Antibody design against integration host factor subunit alpha

An arginine on a loop of bacterial integration host factor subunit alpha, a subunit of a DNA-bending protein, sits where the heavy chain (HC) and light chain (LC) of an antibody Fv meet. Every structure here, and every judgment about binding, comes from computational prediction and not from measurement.

Target: MTLTKAHIVEALFAQNIFTKPESAQIIDTLFELIKQSLQNGEEVLIRGFGKFSVREKQGRRGRNPQTGEQMTLAPRKVVTYKCSNVLRAGMNGRDE

Starting Fv: VH: EVKLLESGPGLVAPSESLSITCTISGFLNIFSEVSWIRQPPGKGLEWLGVIILLDFKRFNSLFKSRLSITRDNSKSQVFLEMDSLQTDDTAMYYCAKADLDIPMAYWGQGTSVTVSS VL: EIVMTQSPKFMSTSIGDRVNITCKATQNVGNFLTWYQQKPGQSPQALIFLASLRNTGVPARFTGSGSGTDFTLTINNVKSEDLADYFCLQHYNPEWTFGSGTKLEIK

A model of the two together, with the target as the first chain:
């Protein structure tokens, strides 16, 4: 089963604290905060879970697959994730 | 790289308040965790409190009634306020930022606070 | 509050020696224990996290062991640059607490 945003919203709603629309808005707001931080080149750190970082990959020479001509690939930003050791231990069935 | 710098008043009279600013040269956002720690002269480390995810706060209960921790993410600053200082509050005060599995991974150089009449 | 009892308070040792510094918790803290080193005139630096994992750049001669309530920092082949105060920190349950510290001197 793939965990989706809708599943997370249902789980929050099941706590009987918020309405269904409120639960959806809370989850949407969380992901918007994550996106805004990453778009600004900032880390998203959740201790015990992991860390999202933004790294710029340098431009480099490439080849147009249609024509075979050389071309320059532009620099771009990528998001990387580093898993916490707590989560990694849980995934492998060990507390280290 | 992540660098932290504490800035405080240096000298404070007894019964007055302390304000220290921690400026972080990297970024600070709602997901960041920043602790305050102090060290009296010749003594050990005392954890004072932390501001964590979504501005939740946790405090050392010995200081909780006198402490406030807040932050301004747009200025990359975290603030410590402490009320009713006495001479035994004389210490080096540090801020420290978490990374992944380490709750106080990056430390500032500290700022010295002396409480004296 | 979880109290961390650290021993010894003071240790004088020679270059090349093996040193053990211990922390004992009043409650089970799992492996949520970090060892810090503070050299004279400097801020603390994290050496060992999650009881046994070395932080980036920490020499292999520093090792951490233990879990639950009893923890040990071992320094093998002590060097002159190891002159420092050493502190454990439990971070299992807020309030977080430091051990009282161990001053390591080199003869």
């Amino acid at each position: 089963m793939t965990l989706t945003k809708a599943h997370i919203v249902e789980a929050l709603f099941a706590q009987n604290i918020f309405t269904k629309p409120e639960s959806a808005q809370i989850i949407d707001t969380l992901f918007e905060l994550i996106k805004q931080s990453l778009q600004n080149g900032e880390e998203v750190l959740i201790r015990g879970f992991g860390k999202f970082s933004v790294r710029e990959k340098q431009g480099r020479r490439g080849r147009n697959p249609q024509t075979g001509e050389q071309m320059t690939l532009a620099p771009r930003k990528v998001v990387t994730y580093k898993c916490s050791n707590v989560l990694r231990a849980g995934m492998n069935g060990r507390d280290e | 790289e992540v660098k932290l710098l504490e800035s405080g008043p240096g000298l404070v009279a007894p019964s007055e308040s302390l304000s220290i600013t921690c400026t972080i040269s990297g970024f600070l956002n709602i997901f960041s965790e920043v602790s305050w720690i102090r060290q009296p002269p010749g003594k050990g480390l005392e954890w004072l409190g932390v501001i964590i995810l979504l501005d939740f706060k946790r405090f050392n209960s010995l200081f909780k009634s006198r402490l406030s921790i807040t932050r301004d993410n747009s200025k990359s600053q975290v603030f410590l306020e402490m009320d009713s200082l006495q001479t035994d509050d004389t210490a080096m005060y540090y801020c420290a930022k978490a990374d992944l599995d380490i709750p106080m991974a990056y430390w500032g150089q500290g700022t010295s606070v002396t409480v004296s009449s | 509050e979880i109290v961390m009892t650290q021993s010894p308070k003071f240790m004088s040792t020679s270059i090349g020696d093996r040193v053990n510094i211990t922390c004992k918790a009043t409650q089970n803290v799992g492996n949520f224990l970090t060892w810090y080193q503070q050299k004279p005139g400097q801020s603390p630096q994290a050496l060992i996290f999650l009881a046994s994992l070395r932080n980036t750049g920490v020499p292999a001669r520093f090792t951490g062991s233990g879990s639950g309530t009893d923890f040990t920092l071992t320094i093998n082949n002590v060097k002159s640059e190891d002159l420092a105060d050493y502190f454990c920190l439990q971070h299992y349950n807020p309030e977080w607490t430091f051990g009282s510290g161990t001053k390591l001197e080199i003869k």

Numbering is sequential along each chain. The arginine, target R47, forms a salt bridge with HC E33 and rests against LC W96. To one side, HC F31 covers the hydrophobic target residues L30, L33, I34 and V44, while HC F27 and N29 meet target E42 and E43. To the other, HC D99, L100 and D101 lie along target G50, K51 and K82 to N85, and the LC reaches target N85 and V86. Each round mutates the parent, the best design so far.

Round 1, HC N29→W, is expected to reduce affinity. The asparagine hydrogen-bonds to target E42 and the backbone of E43. A bulky indole probably cannot reproduce that polar fit, and the variant has no reliable pose.

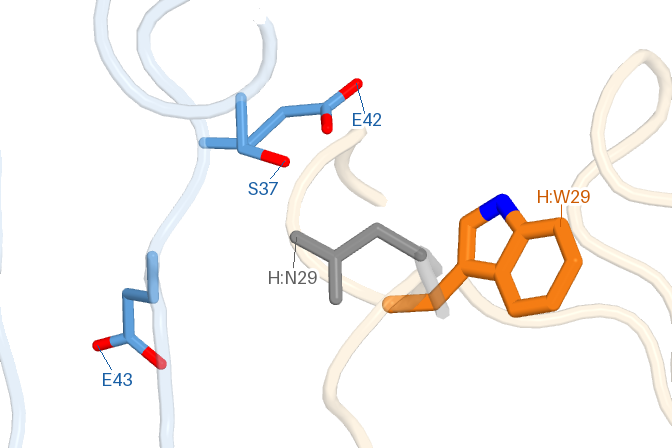
HC N29→W near target S37, E42 and E43, overlaid on the parent's pose, with the old side chain gray, the new one orange and target residues blue. In every panel, a dashed line is a polar contact in that particular model; some don't hold up in repeat predictions, and the text doesn't count them.

In round 2, HC L100→I is expected to enhance affinity. Both residues in this CDR-H3 position pack against target G50, K82 and S84, but isoleucine trades C83 for K51 and adds a main-chain hydrogen bond with G48. HC P103 also gains contact with target R47, and LC L50 with N85. The β-branch may favor an extended backbone that pairs with the target. This becomes the parent.

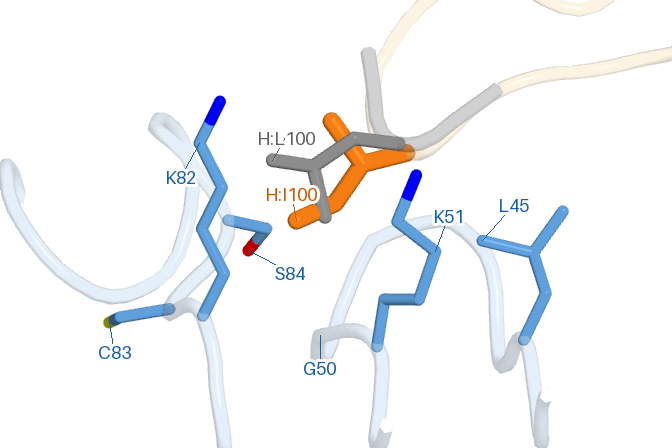
HC L100→I with target L45, G50, K51 and K82 to S84.

Round 3 makes HC P103→F, which is expected to reduce affinity sharply. The proline packs against target R47 and restrains CDR-H3. Phenylalanine gives no dependable pose, perhaps because it adds bulk while removing that restraint.

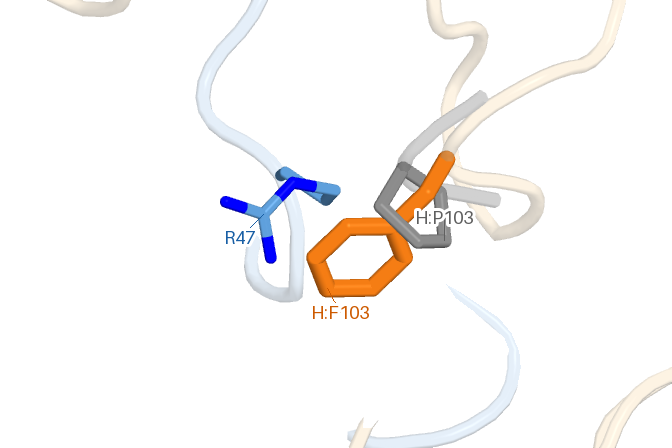
HC P103→F beside target R47.

HC P103→Y, in round 4, is also expected to cause a large drop in affinity. The complex is again poorly defined, so a hydroxyl on the ring does not seem to make up for losing the proline against target R47.

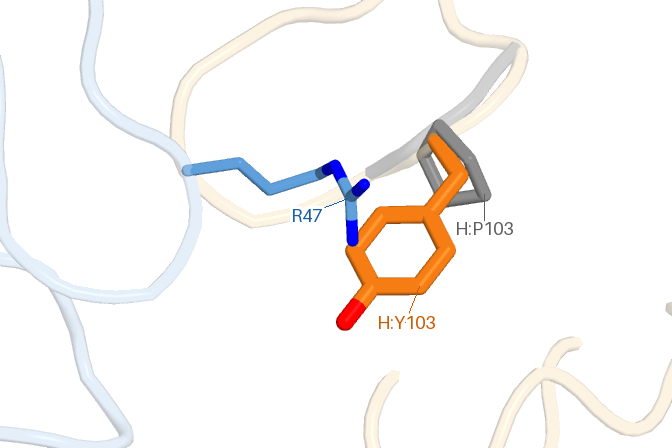
HC P103→Y beside target R47.

Round 5 pairs HC N29→H with LC H91→D and is expected to reduce affinity greatly. HC N29 bonds to target E42 and E43, whereas LC H91 only grazes R47. An acid near that arginine looks reasonable, but no convincing pose emerges, and the two effects cannot be separated.

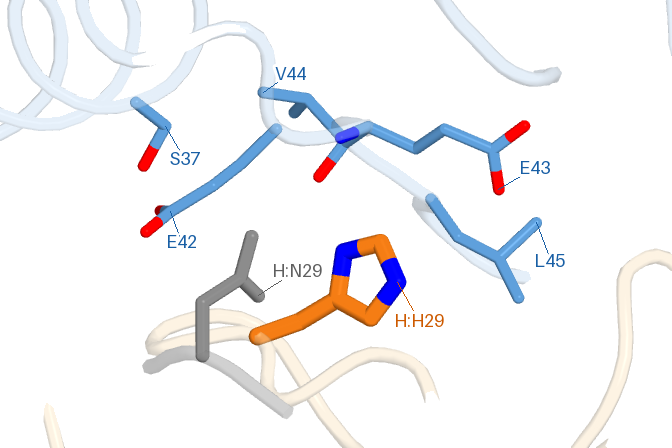
HC N29→H with target S37 and E42 to L45.

In round 6, HC I100→L with LC P94→G is expected to reduce affinity steeply. The pose, including the bond from HC I100 to target G48, becomes uncertain. Since the starting design docks with leucine, suspicion falls on the glycine: LC P94 has no lasting target contact, but may hold CDR-L3 in shape.

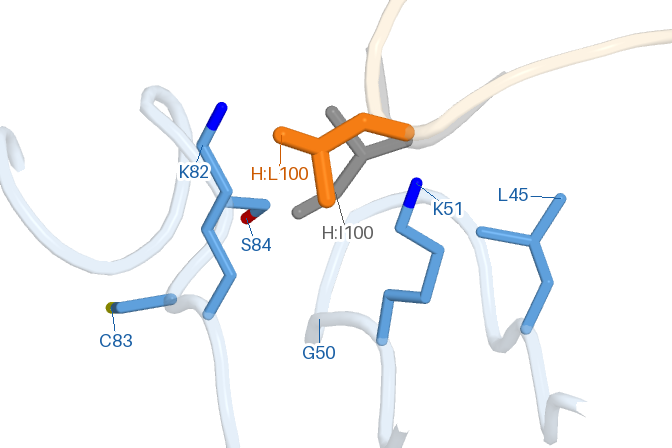
HC I100→L with target L45, G50, K51 and K82 to S84.

Round 7 combines HC F27→Y and HC N29→Y, and a large reduction in affinity is expected. Both CDR-H1 residues meet target E42 and E43 in the parent, and the variant cannot be placed reliably. All three ring-bearing replacements for HC N29 have now fared poorly, though only tryptophan was tried alone.

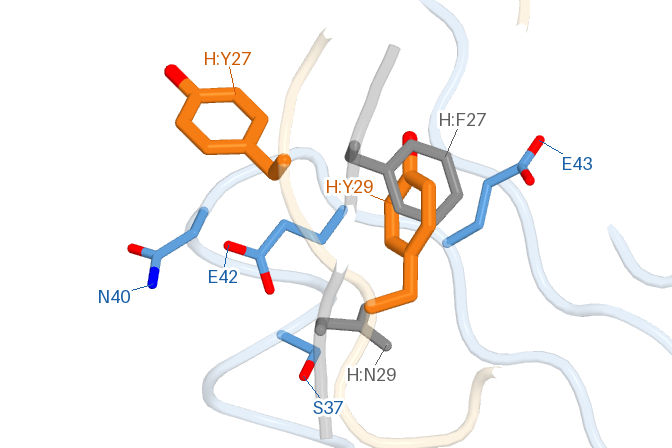
HC F27→Y and N29→Y with target S37, N40, E42 and E43.

For round 8, LC N31→F with LC W96→F is expected to enhance affinity. LC N31 has no stable partner, but F31 packs against target R94, and LC S52 and the backbone of LC L50 gain hydrogen bonds to that arginine. The smaller LC F96 only brushes target R47. An aromatic face suits arginine, making the R94 contacts a plausible explanation, although neither mutation is isolated. Both enter the parent.

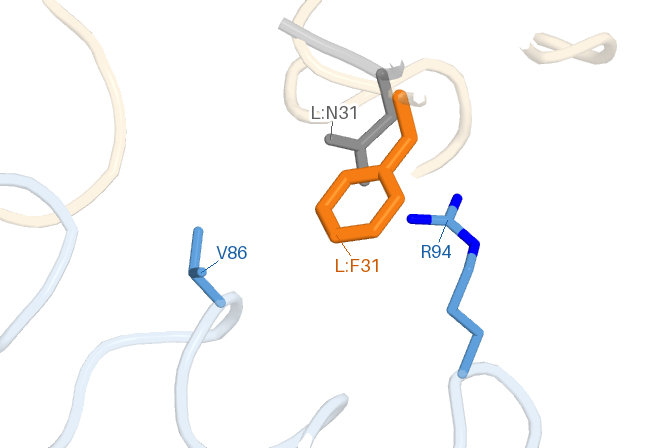
LC N31→F with target V86 and R94.

Round 9, HC D99→V, is expected to reduce affinity substantially. The salt bridge with target K51 gives way to glancing contact with L45 and R47. HC I30 and L54 gain packing on target L33 and L30, respectively, but the LC hydrogen bonds to R94 disappear, suggesting that the whole Fv shifts.

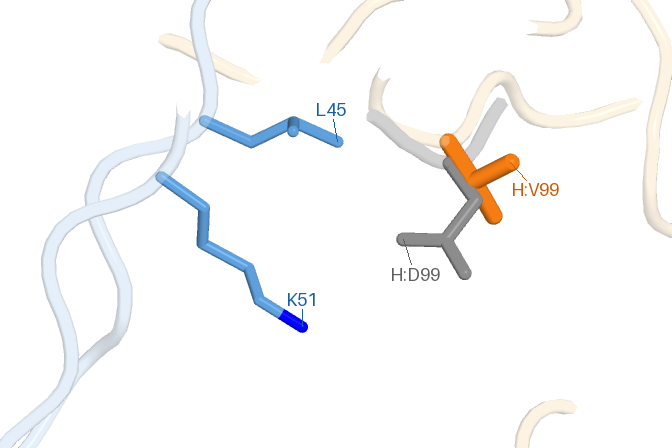
HC D99→V with target L45 and K51.

HC F27→Y and HC A98→Q, in round 10, are expected to leave affinity about the same. The tyrosine keeps its packing on target E42 and E43 and bonds to the E43 backbone, while the glutamine packs more fully than alanine on L45 and R47. The salt bridge from HC D99 to target K51 is lost, perhaps offsetting these gains. The parent stays, and this tolerance of tyrosine points to HC N29→Y as the likelier problem in round 7.

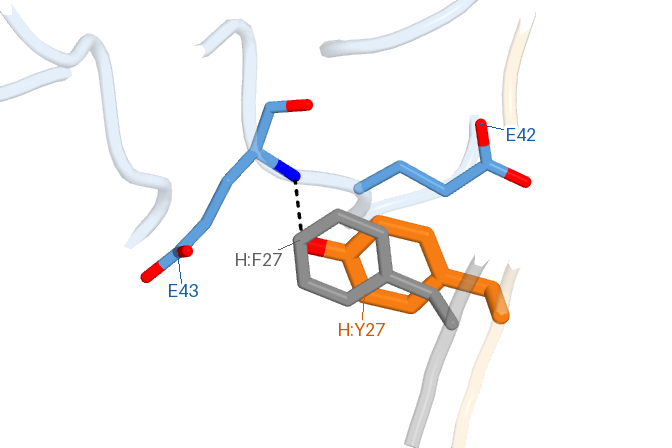
HC F27→Y with target E42 and E43.

In round 11, HC D101→V is expected to reduce affinity severely. The aspartate packs on target S84 and N85 and hydrogen-bonds to both the backbone and side chain of N85, at the start of a helix, where a carboxylate is often favorable. Valine's side chain cannot accept hydrogen bonds, and no trustworthy pose remains.

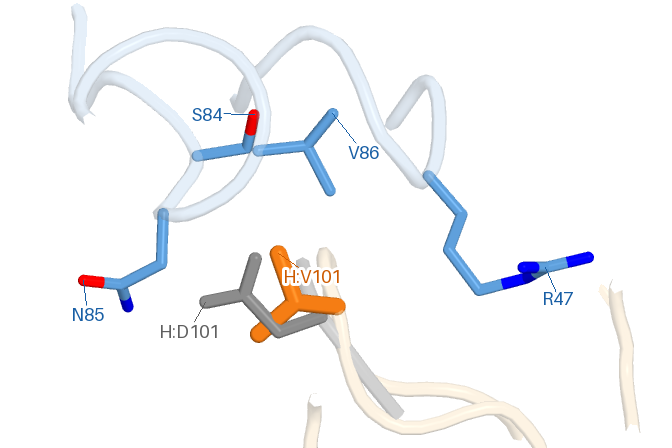
HC D101→V, overlaid on the parent's pose, with target R47 and S84 to V86.

Round 12 brings HC D99→S and HC I100→F, together expected to reduce affinity heavily. Phenylalanine spreads onto target L45, K51 and C83 but lacks the main-chain bond with G48. Serine drops the K51 salt bridge, and HC N29 loses its bond to target E42. Broader packing apparently does not repay these polar losses.

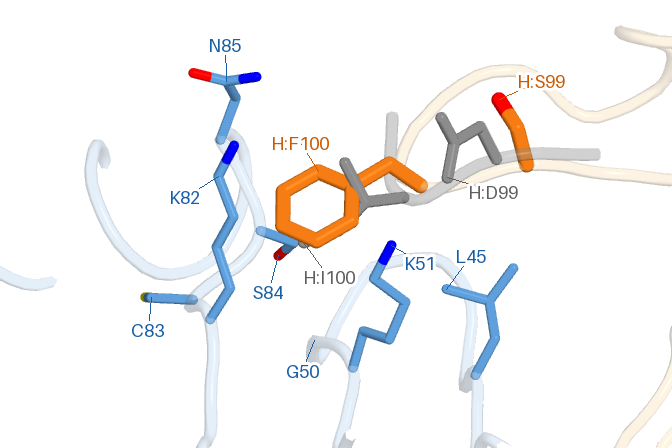
HC D99→S and I100→F with target L45, G50, K51 and K82 to N85.

A large loss of affinity is expected from HC D99→F with LC L50→G in round 13. The mutations remove the charge facing target K51 and the side chain covering N85 and V86. Either could explain why the variant has no well-defined pose.

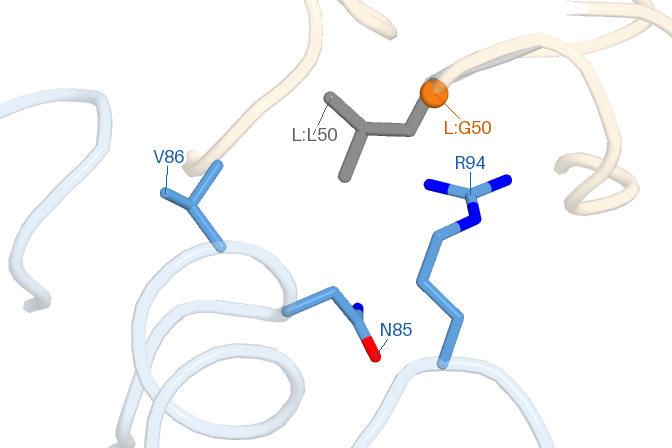
LC L50→G, overlaid on the parent's pose, with target N85, V86 and R94.

Round 14 tests HC E33→L with HC K97→Y and is expected to reduce affinity drastically. Leucine cannot replace the salt bridge to target R47, and tyrosine adds a ring where lysine scarcely reaches target L45. Docking becomes uncertain, with the lost charge pair a likely but unproven cause.

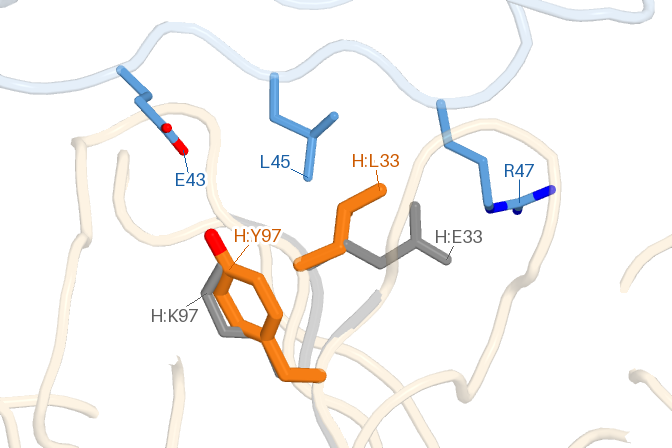
HC E33→L and K97→Y, overlaid on the parent's pose, with target E43, L45 and R47.

In round 15, HC F31→Y is expected to reduce affinity. Tyrosine adds hydrogen bonds to target S37 and the backbone of L33 and I34, but gives up packing on L30. The links from HC N29 to target E42 and HC D99 to target K51 also go. Satisfying the hydroxyl may draw the ring off part of the hydrophobic patch.

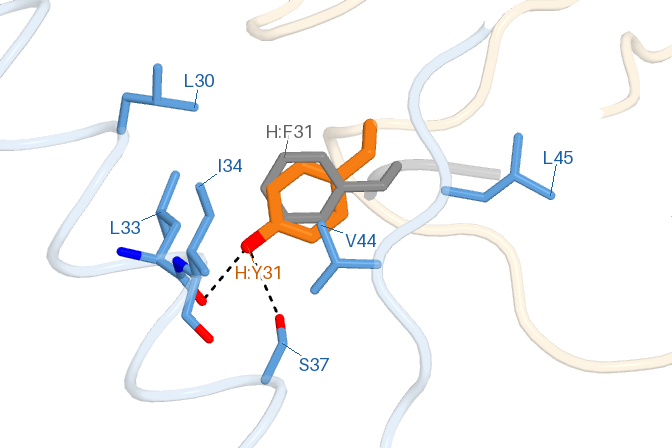
HC F31→Y with target L30, L33, I34, S37, V44 and L45.

HC E33→Q with LC F49→L, in round 16, is expected to reduce affinity by a wide margin. Glutamine keeps the shape but not the charge that pairs with target R47, and leucine replaces a framework ring resting on target N85. The pose is unreliable, as in the earlier variant lacking HC E33, though both carry a second mutation.

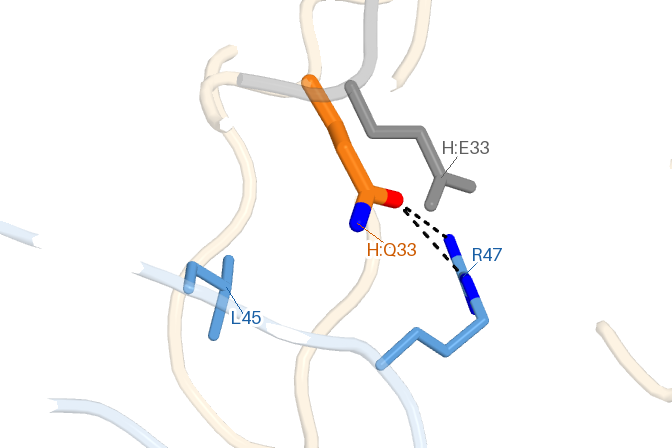
HC E33→Q with target L45 and R47.

Round 17 joins HC F31→W with HC I102→N and is expected to enhance affinity. Tryptophan keeps the packing on target L30, L33, I34 and V44 and adds a hydrogen bond to S37, while HC residue 102 only skims target R47 before and after. HC I30 gains contact with target L33, and LC F31 with V86, though HC D101 leaves S84. The links to target E42 and K51 vanish as in round 15, so neither appears essential, and retaining L30 may be what distinguishes tryptophan from tyrosine. The mutations are not separated, and both pass into the parent.

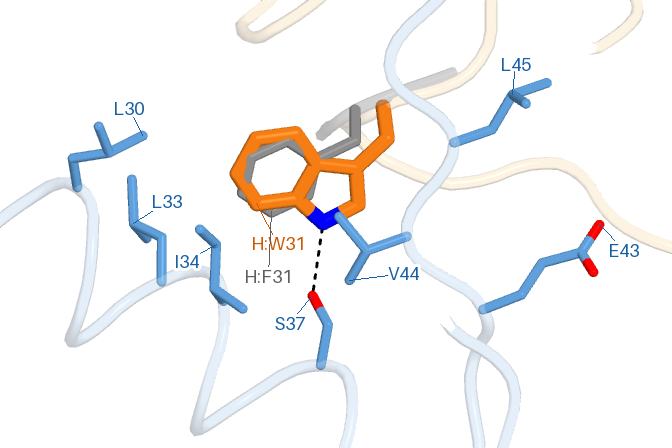
HC F31→W with target L30, L33, I34, S37 and E43 to L45.

In round 18, HC P103→I with LC F96→L is expected to reduce affinity. Isoleucine still packs on target R47, but leucine loses the ring's faint contact there. LC F31 and F32 come away from target V86, and LC L53 from N85, hinting that the mutated residues help position the LC.

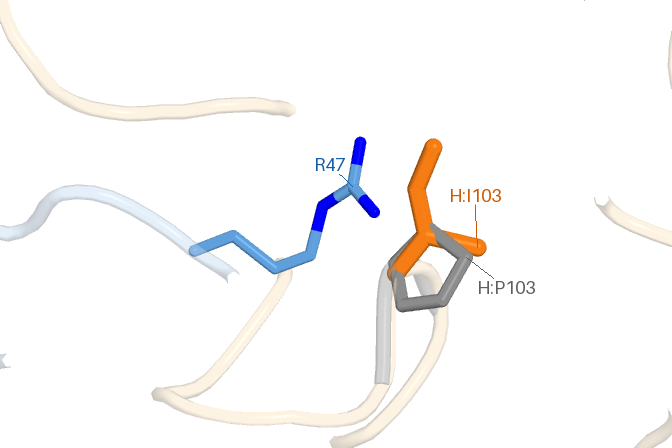
HC P103→I beside target R47.

The best design is that of round 17, carrying HC F31→W, L100→I and I102→N with LC N31→F and W96→F. It is expected to have much higher affinity than the start, although its modelled interface is only moderately certain.

Final Fv: VH: EVKLLESGPGLVAPSESLSITCTISGFLNIWSEVSWIRQPPGKGLEWLGVIILLDFKRFNSLFKSRLSITRDNSKSQVFLEMDSLQTDDTAMYYCAKADIDNPMAYWGQGTSVTVSS VL: EIVMTQSPKFMSTSIGDRVNITCKATQNVGFFLTWYQQKPGQSPQALIFLASLRNTGVPARFTGSGSGTDFTLTINNVKSEDLADYFCLQHYNPEFTFGSGTKLEIK

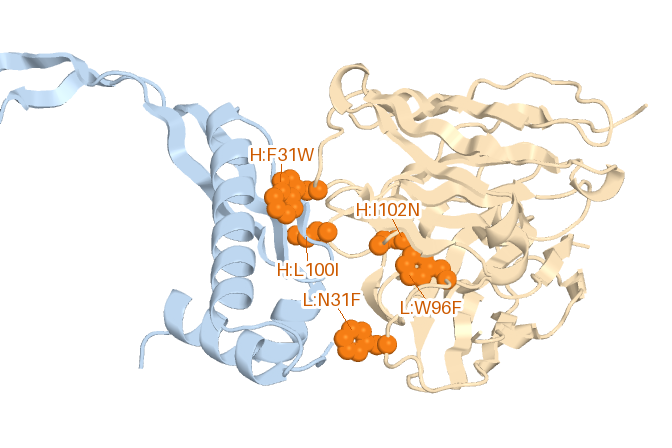
The final complex, with the target pale blue, the Fv pale orange and side chains that differ from the start as orange spheres.

The predictions favor a large aromatic at HC 31 that covers target L30, L33, I34 and V44 and can also bond to S37. They favor isoleucine at HC 100 along the target's G50 strand, aspartate at HC 101 for target N85, and glutamate at HC 33 with proline at HC 103 around target R47. In the LC, they favor an aromatic at 31 by target R94 and hydrophobic side chains at 32, 50 and 53 over N85 and V86, with evidence coming from paired mutations or contacts alone. They also prefer asparagine at HC 29 and aspartate at HC 99, even though the latter's salt bridge is dispensable. They argue against rings at HC 29 or 103, neutralizing these acids, glycine at LC 50 or 94, and adding contacts at the expense of hydrophobic coverage or main-chain pairing.